# Mutating a minibinder against a HicB family antitoxin

The binder covered a surface of its target, a bacterial HicB family antitoxin from a type II toxin-antitoxin system, where a small β-sheet meets an α-helix. The strands and adjoining loops presented hydrophobic and aromatic side chains beside a pair of acidic ones. The helix ran from glutamates at one end, through a polar middle, to a valine and an arginine at the other.

Target sequence: MKFEDYVATIEFDPEIDMFHGSVVNLSSPVTFYGKSVEELRQEFTQSIKTYLEVCQERGIEPEKPFSGRFNLRMTPECHRALALAAARHGKSLNAFALEVLESAIDDSEVAA

Starting minibinder, 89 residues: SLEREILELMKEVIKLLGEKNRIEMKMIWKRFKRAVEARSDTGIFIAIAIFRRFFERVYQQDEEEAPSEEAMKILEKILALLNEVEAQR

In silico complex, binder last:
């Protein structure tokens, strides 16, 4: 479920017989509940509004969930292999890795 | 700790609330618990804001839907402790 730059995952909460939404890639837990798609969308929007209001009141810079940067931890062996593969293709490590990731993402979307 | 005392009071008041208010209080309890476990000040402030809206709403409910006097005393204590948590941060 998407709203502006925010994405939420939805799962069923059997303890209260409702759907539980969680906003992805924020260090602060931003969550919401609903019994229908319509209610979930309304509660999603409201939860983001509440998050932004709290940030403003406290002088906190709201997090952007997708900055385009993240940390990847890998073995030294994988790091070396990736660097060598990038060099063979005439690309920086970042450029080659991005190409591979974009291809994998495209394949996932087609298969879905 | 204040956070643990708040969580226990929330669990206690849930037992005293009517169905609609009980479900909403459970959602608030889950939010506050998650924020405490994440050690997230922002998450705690969100949960406090949501609790205040809930408290305001139940305070103005019709007599038939309104929480019992016992439940209201617990909700007022939760509010006071939440204000203390907010002030410490």
């Amino acid at each position: 479920m998407k709203f502006e730059d925010y994405v939420a995952t939805i799962e069923f909460d059997p303890e209260i017989d409702m759907f539980h939404g969680s906003v992805v890639n924020l260090s602060s837990p931003v969550t919401f509940y609903g019994k229908s798609v319509e209610e979930l969308r309304q509660e999603f929007t409201q939860s983001i509004k509440t998050y932004l209001e709290v940030c403003q009141e406290r002088g906190i810079e709201p997090e952007k969930p997708f900055s385009g940067r993240f940390n990847l931890r890998m073995t030294p062996e994988c790091h070396r292999a990736l660097a060598l593969a990038a060099a063979r293709h005439g690309k920086s490590l970042n450029a080659f890795a991005l190409e591979v990731l974009e291809s994998a993402i495209d394949d996932s979307e087609v298969a879905a | 700790s204040l956070e643990r005392e708040i969580l226990e009071l929330m669990k206690e008041v849930i037992k005293l609330l009517g169905e609609k208010n009980r479900i909403e209080m459970k959602m608030i309890w889950k939010r506050f618990k998650r924020a405490v476990e994440a050690r997230s000040d922002t998450g705690i402030f969100i949960a406090i804001a949501i609790f205040r809206r809930f408290f305001e709403r139940v305070y103005q409910q019709d007599e038939e839907e309104a929480p019992s006097e016992e439940a209201m005393k617990i909700l007022e204590k939760i509010l006071a402790l939440l204000n203390e948590v907010e002030a410490q941060r």

The binder used mainly its second and third helices. From helix 2, M27 rested on target M18 and Y33, K30 formed salt bridges with target D13 and E15, and R34 hydrogen-bonded to target H20 and Y33. From helix 3, F45, I46 and R53 lay against the target helix.

Every structure and every change in binding described here was computed, not measured. Each mutant was built on and compared with the parent, meaning the best design at that point. Target residues are labelled as such, and all others belong to the binder.

## M27Y

Swapping in M27Y left a weaker predicted binder. The methionine had packed against target M18 and Y33, whereas the tyrosine mutant could not be placed on the target with confidence. A rigid ring may have been too bulky for a spot that accepted a flexible chain. The starting design remained the parent.

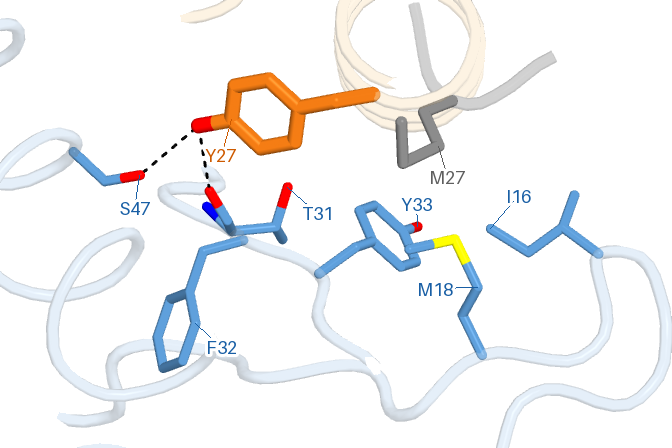
M27Y near target M18 and Y33, with the old side chain in gray, the new one in orange and target residues in blue. These views use one predicted model apiece and draw its polar contacts as dashes; the description keeps to bonds found in a majority of the models.

## M27V and S40M

Once M27V and S40M were made, the binder was predicted to hold the target more loosely. The pair put a short, branched residue in place of the methionine on target M18 and Y33, and removed a loop hydroxyl that had hydrogen-bonded to target S28. No reliable complex emerged, and the cost could not be assigned to either mutation. Both were dropped.

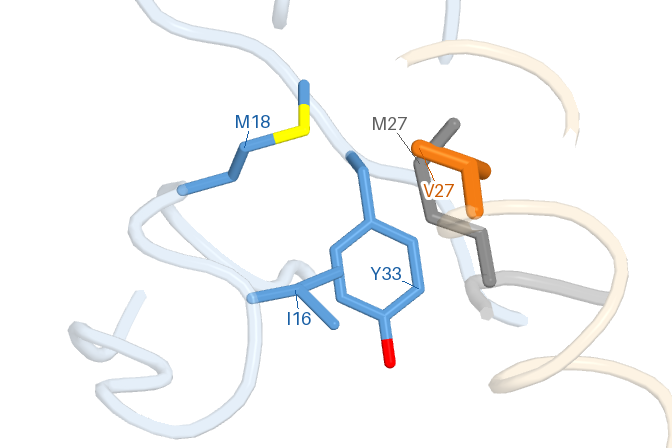
M27V beside target I16, M18 and Y33.

## K30R

With K30R introduced, predicted affinity fell. The lysine had bridged target D13 and E15, and although arginine kept the positive charge, the mutant's position on the target became uncertain. Perhaps a compact ammonium group fitted between these carboxylates better than a broad guanidinium. K30 stayed.

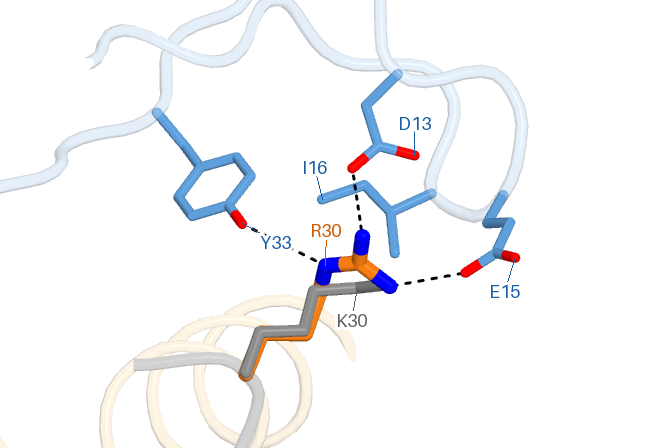
K30R with target D13, E15, I16 and Y33.

## F45Y

In predicted binding, the F45Y mutant was essentially unchanged. The phenylalanine on helix 3 had leaned on target V54 and R58, and tyrosine kept both contacts while also reaching target I60. The shared ring seemed to do the useful work, with little gained from the extra reach. The parent kept F45.

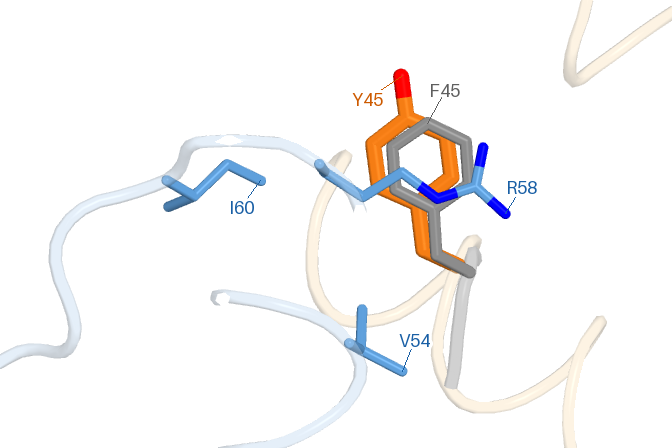
F45Y next to target V54, R58 and I60.

## M27K

Note on M27K: predicted binding went up. Lysine preserved the packing on target M18 and Y33 and added a salt bridge to target E39. Its methylene groups could plausibly stand in for methionine while carrying a positive charge to the acidic end of the target helix. Nearby, I23 gained contact with target M18, W29 with target E15, and K30 with target I16. This mutant became the parent.

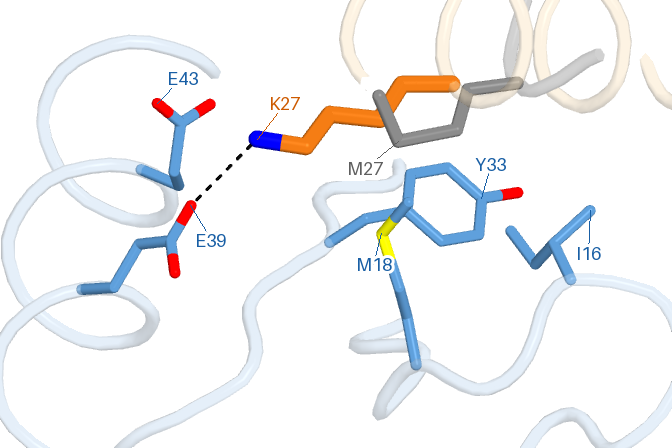
M27K among target M18, Y33, E39 and E43.

## F45H

Swapping in F45H weakened the modelled binding. Histidine touched target R58 and hydrogen-bonded to it, but gave up the phenylalanine's contact with target V54. The salt bridge from binder E86 to target R58 also disappeared. Since tyrosine had been tolerated, the smaller, more polar ring probably covered this hydrophobic spot too poorly. The mutation was set aside.

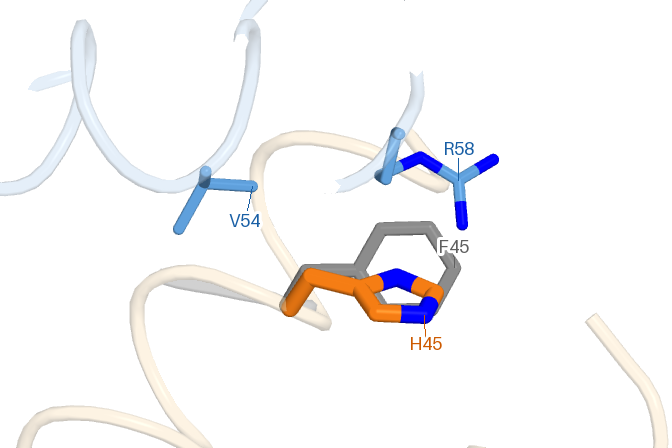
F45H alongside target V54 and R58.

## K30E and R34T

Once K30E and R34T were in place, the binder bound more loosely in the prediction. E30 lost the lysine's salt bridges to target D13 and E15 and lay against target H20, T31 and Y33. T34 touched target P29, where arginine had hydrogen-bonded to target H20. The binder also shifted, and K27 left target M18 and traded target E39 for target E43. Repulsion between E30 and the acidic pair was a likely contributor, though it was not tested alone. Neither mutation was kept.

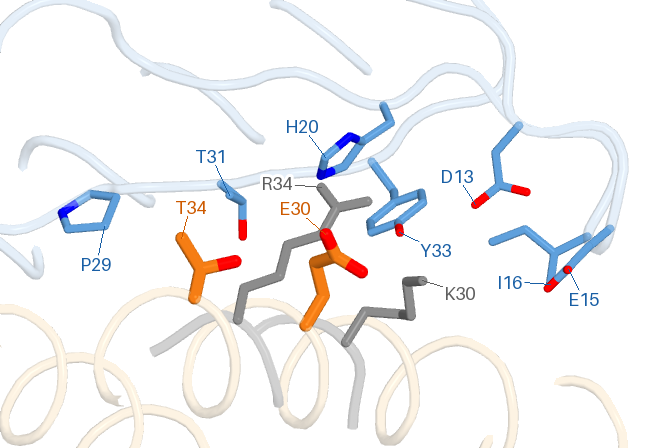
K30E and R34T with target D13, E15, H20, P29 and Y33.

## K27Y and R31Y

With K27Y and R31Y introduced, computed affinity fell sharply. In the parent, K27 had paired with target E39. R31 had paired with target E43, packed on target Y33, and hydrogen-bonded to target S47 and the backbone of target T31. The mutant gave no trustworthy bound structure. Two neutral rings replaced two flexible cations facing glutamates, so both charge and fit may have suffered. The parent stood.

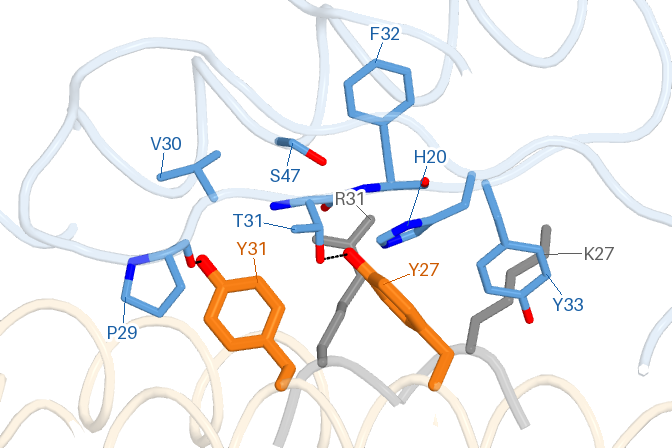
K27Y and R31Y near target T31, F32, Y33 and S47.

## K27R

Binding-wise, the K27R mutant was predicted to be impaired. Arginine retained the packing on target M18 and Y33 and the salt bridge to target E39, and even added one to target E43. The contacts therefore did not explain the loss. As at position 30, arginine was no substitute for lysine, and K27 was retained.

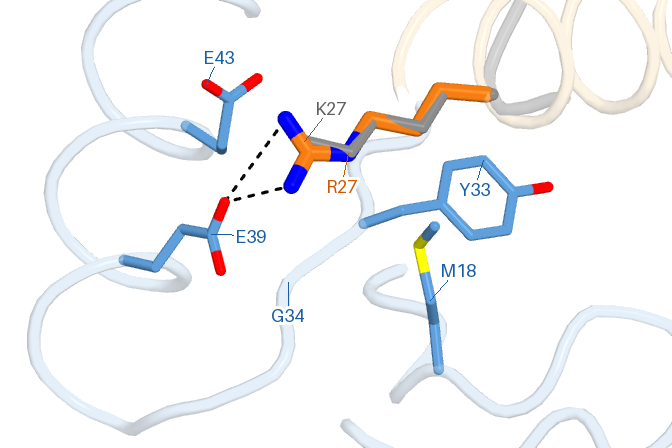
K27R beside target M18, Y33, E39 and E43.

## K27L

Note on K27L: predicted binding went down. Leucine still sat on target M18 and Y33 but could not pair with target E39. The salt bridge from R31 to target E43 was lost too, as were the contacts of I23 with target M18 and W29 with target E15. Hydrophobic packing apparently supplied only part of what lysine offered, and the parent was left as it was.

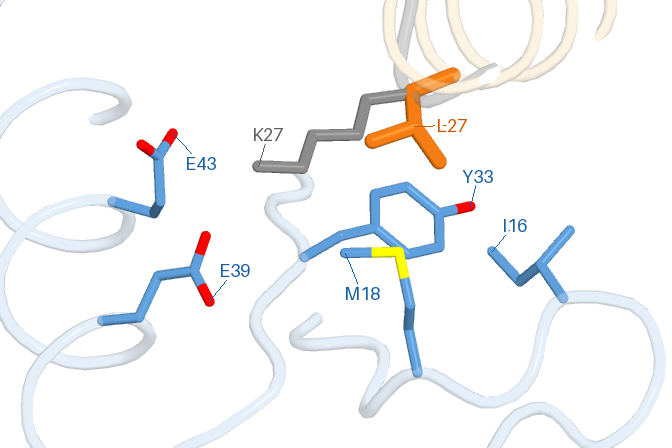
K27L with target I16, M18, Y33, E39 and E43.

## I50F

Swapping in I50F produced a stronger predicted binder. The isoleucine on helix 3 had only grazed target T50, while phenylalanine spread over target Q46, S47 and T50. The longer side chain probably filled a gap against the target helix, where even polar residues offer carbon atoms for a ring to rest on. K27 also gained a salt bridge to target E43, although binder E24 came close to that same negative charge. I50F joined M27K in the parent.

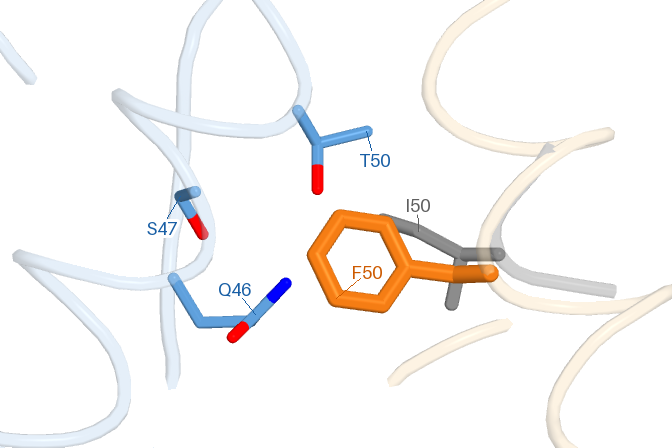
I50F against target Q46, S47 and T50.

## K30F and R34S

Once it carried K30F and R34S, the binder was expected to grip the target less tightly. F30 still packed on target I16 and Y33 but could not form the salt bridges to target D13 and E15. S34 merely brushed target P29, whereas arginine had paired with target D13 and hydrogen-bonded to target H20 and Y33. K26 and W29 also lost their contacts with target I16 and E15, respectively. Taking both cations away from the acidic patch was a plausible cause, and the pair was discarded.

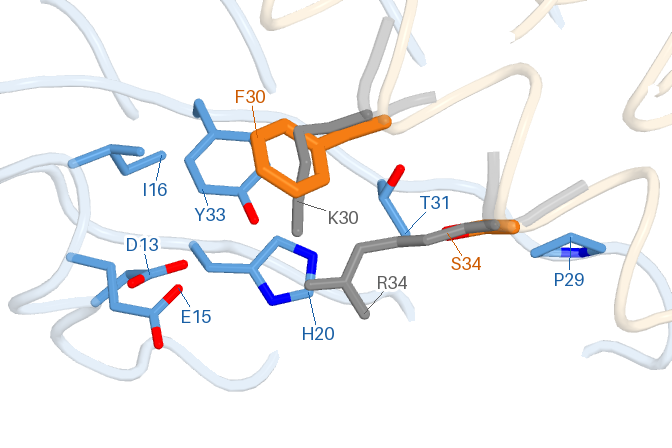
K30F and R34S among target D13, E15, I16, H20, P29 and Y33.

## I23D and R34V

With I23D and R34V introduced, predicted affinity rose. D23 kept the isoleucine's contact with target M18 and added a salt bridge to target K35. V34 gave up the arginine's polar bonds to target D13, H20 and Y33 and settled on target P29, a natural partner for a small hydrophobic group. R31 picked up packing on target Y33.

Neither mutation could be credited alone. R34 was evidently replaceable in this setting, however, which suggested that losing K30 had mattered in the two earlier mutants that changed both positions. I23D and R34V were carried forward together.

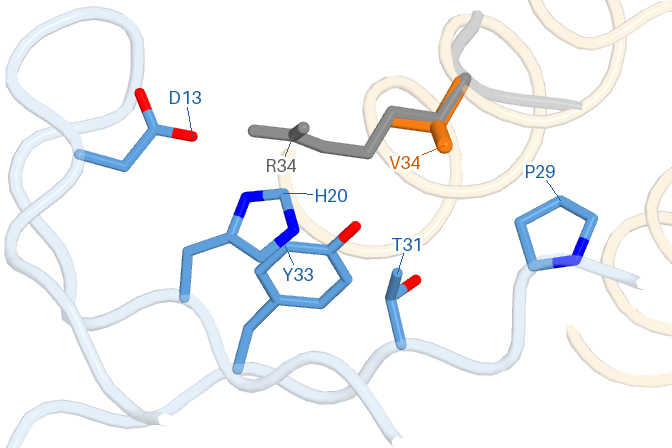
R34V near target D13, H20, P29, T31 and Y33.

## F50Y

In modelled binding, the F50Y mutant was about level with the parent. Tyrosine still packed on target Q46 and T50, and met target S47 through a backbone hydrogen bond instead of packing. Binder E24 no longer crowded target E43, but K27 lost its salt bridge to that residue, and R31 its hydrogen bond to target T31. Gains and losses may have cancelled. F50 stayed.

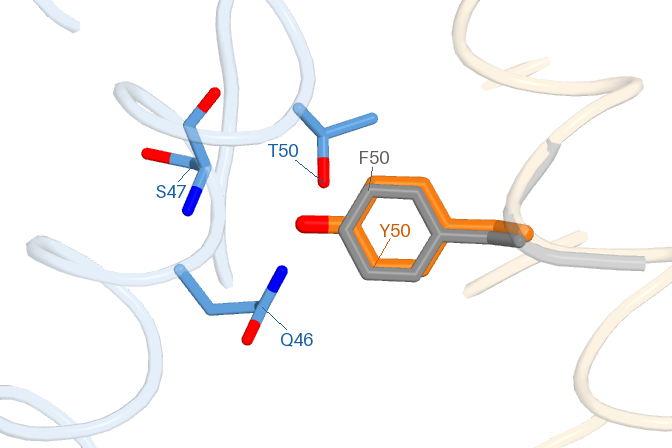
F50Y beside target Q46, S47 and T50.

## K27Q and R31Y

Note on K27Q with R31Y: computed binding dropped steeply. The parent's K27 had bridged target E39 and E43, and R31 had shared target E43. With both charges gone, no dependable binding arrangement was found. Using a flexible glutamine at position 27 thus did not avoid the large loss seen with two tyrosines. Both mutants contained R31Y, so its bulk could not be separated from the missing charges. Neither mutation was taken further.

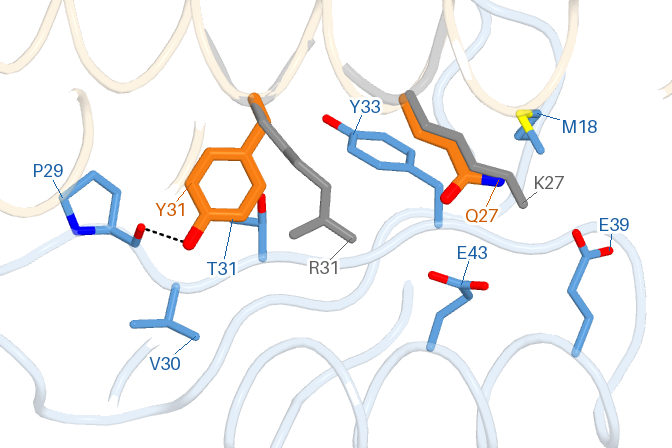
K27Q and R31Y with target M18, T31, Y33, E39 and E43.

## R31M

Swapping in R31M left an about equally good binder in the prediction. Methionine kept the packing on target Y33, without the salt bridge to target E43 or the hydrogen bonds to target T31 and S47. Those polar bonds seemed to bring little net benefit while K27 was present, perhaps because forming them means stripping water from a charged group. The parent kept R31.

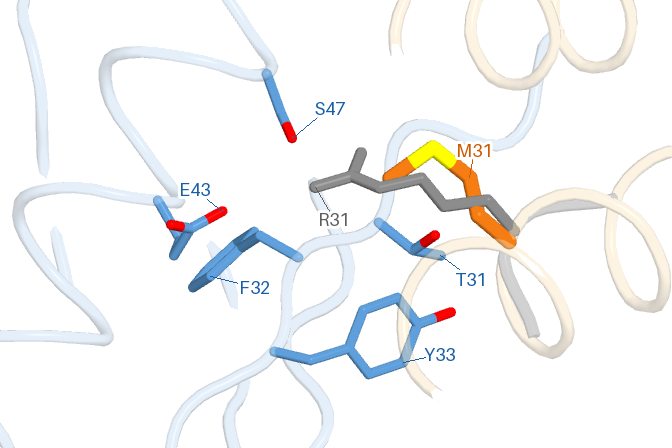
R31M near target T31, Y33, E43 and S47.

## W29F

Once W29F was made, the binder was predicted to bind much as before. The tryptophan on helix 2 had touched target E15 and I16, while phenylalanine reached only target E15. The larger ring's extra contact with this loop appeared to matter little. W29 remained in the parent.

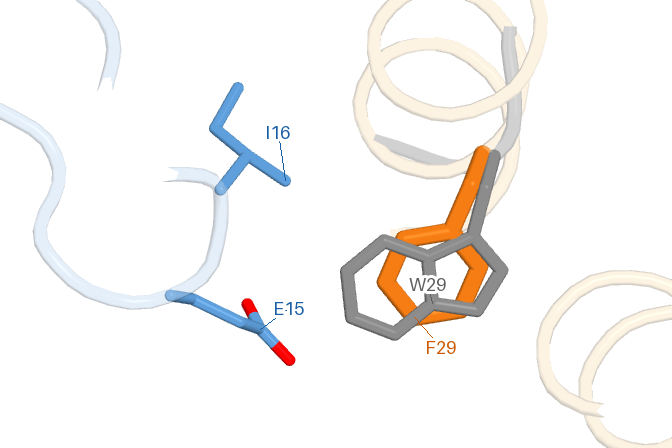
W29F next to target E15 and I16.

## D23V and F50N

With D23V and F50N introduced, modelled affinity declined. V23 stayed on target M18 but lost the salt bridge to target K35. N50 made only glancing contact with target T50, where the ring had covered target Q46, S47 and T50, and R31 lost its hydrogen bond to target S47. Either mutation could have contributed, and both were rejected.

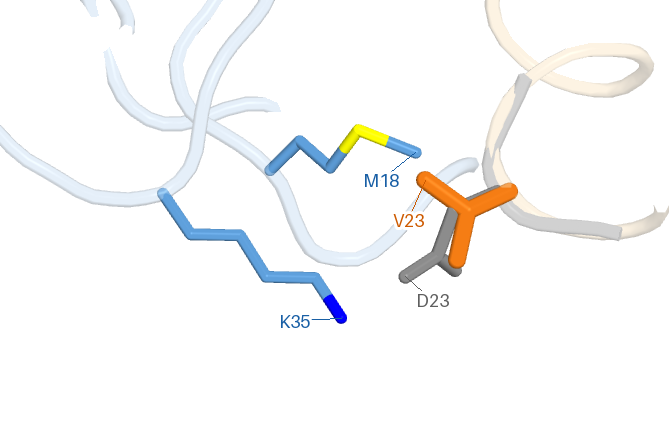
D23V beside target M18 and K35.

## I23D, M27K, R34V and I50F together

The best design of the series carried I23D, M27K, R34V and I50F. It was predicted to bind far better than the starting design, and its interface was modelled with confidence.

Final sequence: SLEREILELMKEVIKLLGEKNRDEMKKIWKRFKVAVEARSDTGIFIAIAFFRRFFERVYQQDEEEAPSEEAMKILEKILALLNEVEAQR

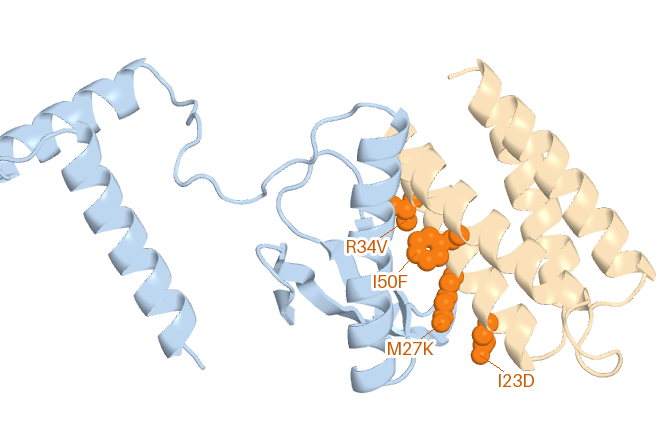
The final complex, with the target in pale blue, the binder in pale orange and the side chains that differ from the start as orange spheres.

## What the predictions favored

On helix 2, the predictions favored lysines at positions 27 and 30, each combining packing with charge pairing. K27 lay across target M18 and Y33 and reached target E39 and E43, while K30 lay on target I16 and Y33 and met target D13 and E15. An aspartate at 23, facing target K35, and a valine at 34, on target P29, were favored as a pair. Position 31 accepted methionine as well as arginine, and position 29 took either tryptophan or phenylalanine.

On helix 3, they favored aromatic rings against the target helix, at position 45 over target V54 and R58 and at position 50 over target Q46, S47 and T50. Phenylalanine and tyrosine served about equally at both.

They disfavored histidine at 45 and every replacement tried for the two lysines, even arginine. The largest predicted losses came from removing the charge at 27 while placing tyrosine at 31. Added polar bonds alone were a poor guide: predicted binding was best with slender cations at the acidic patches and broad rings along the target helix.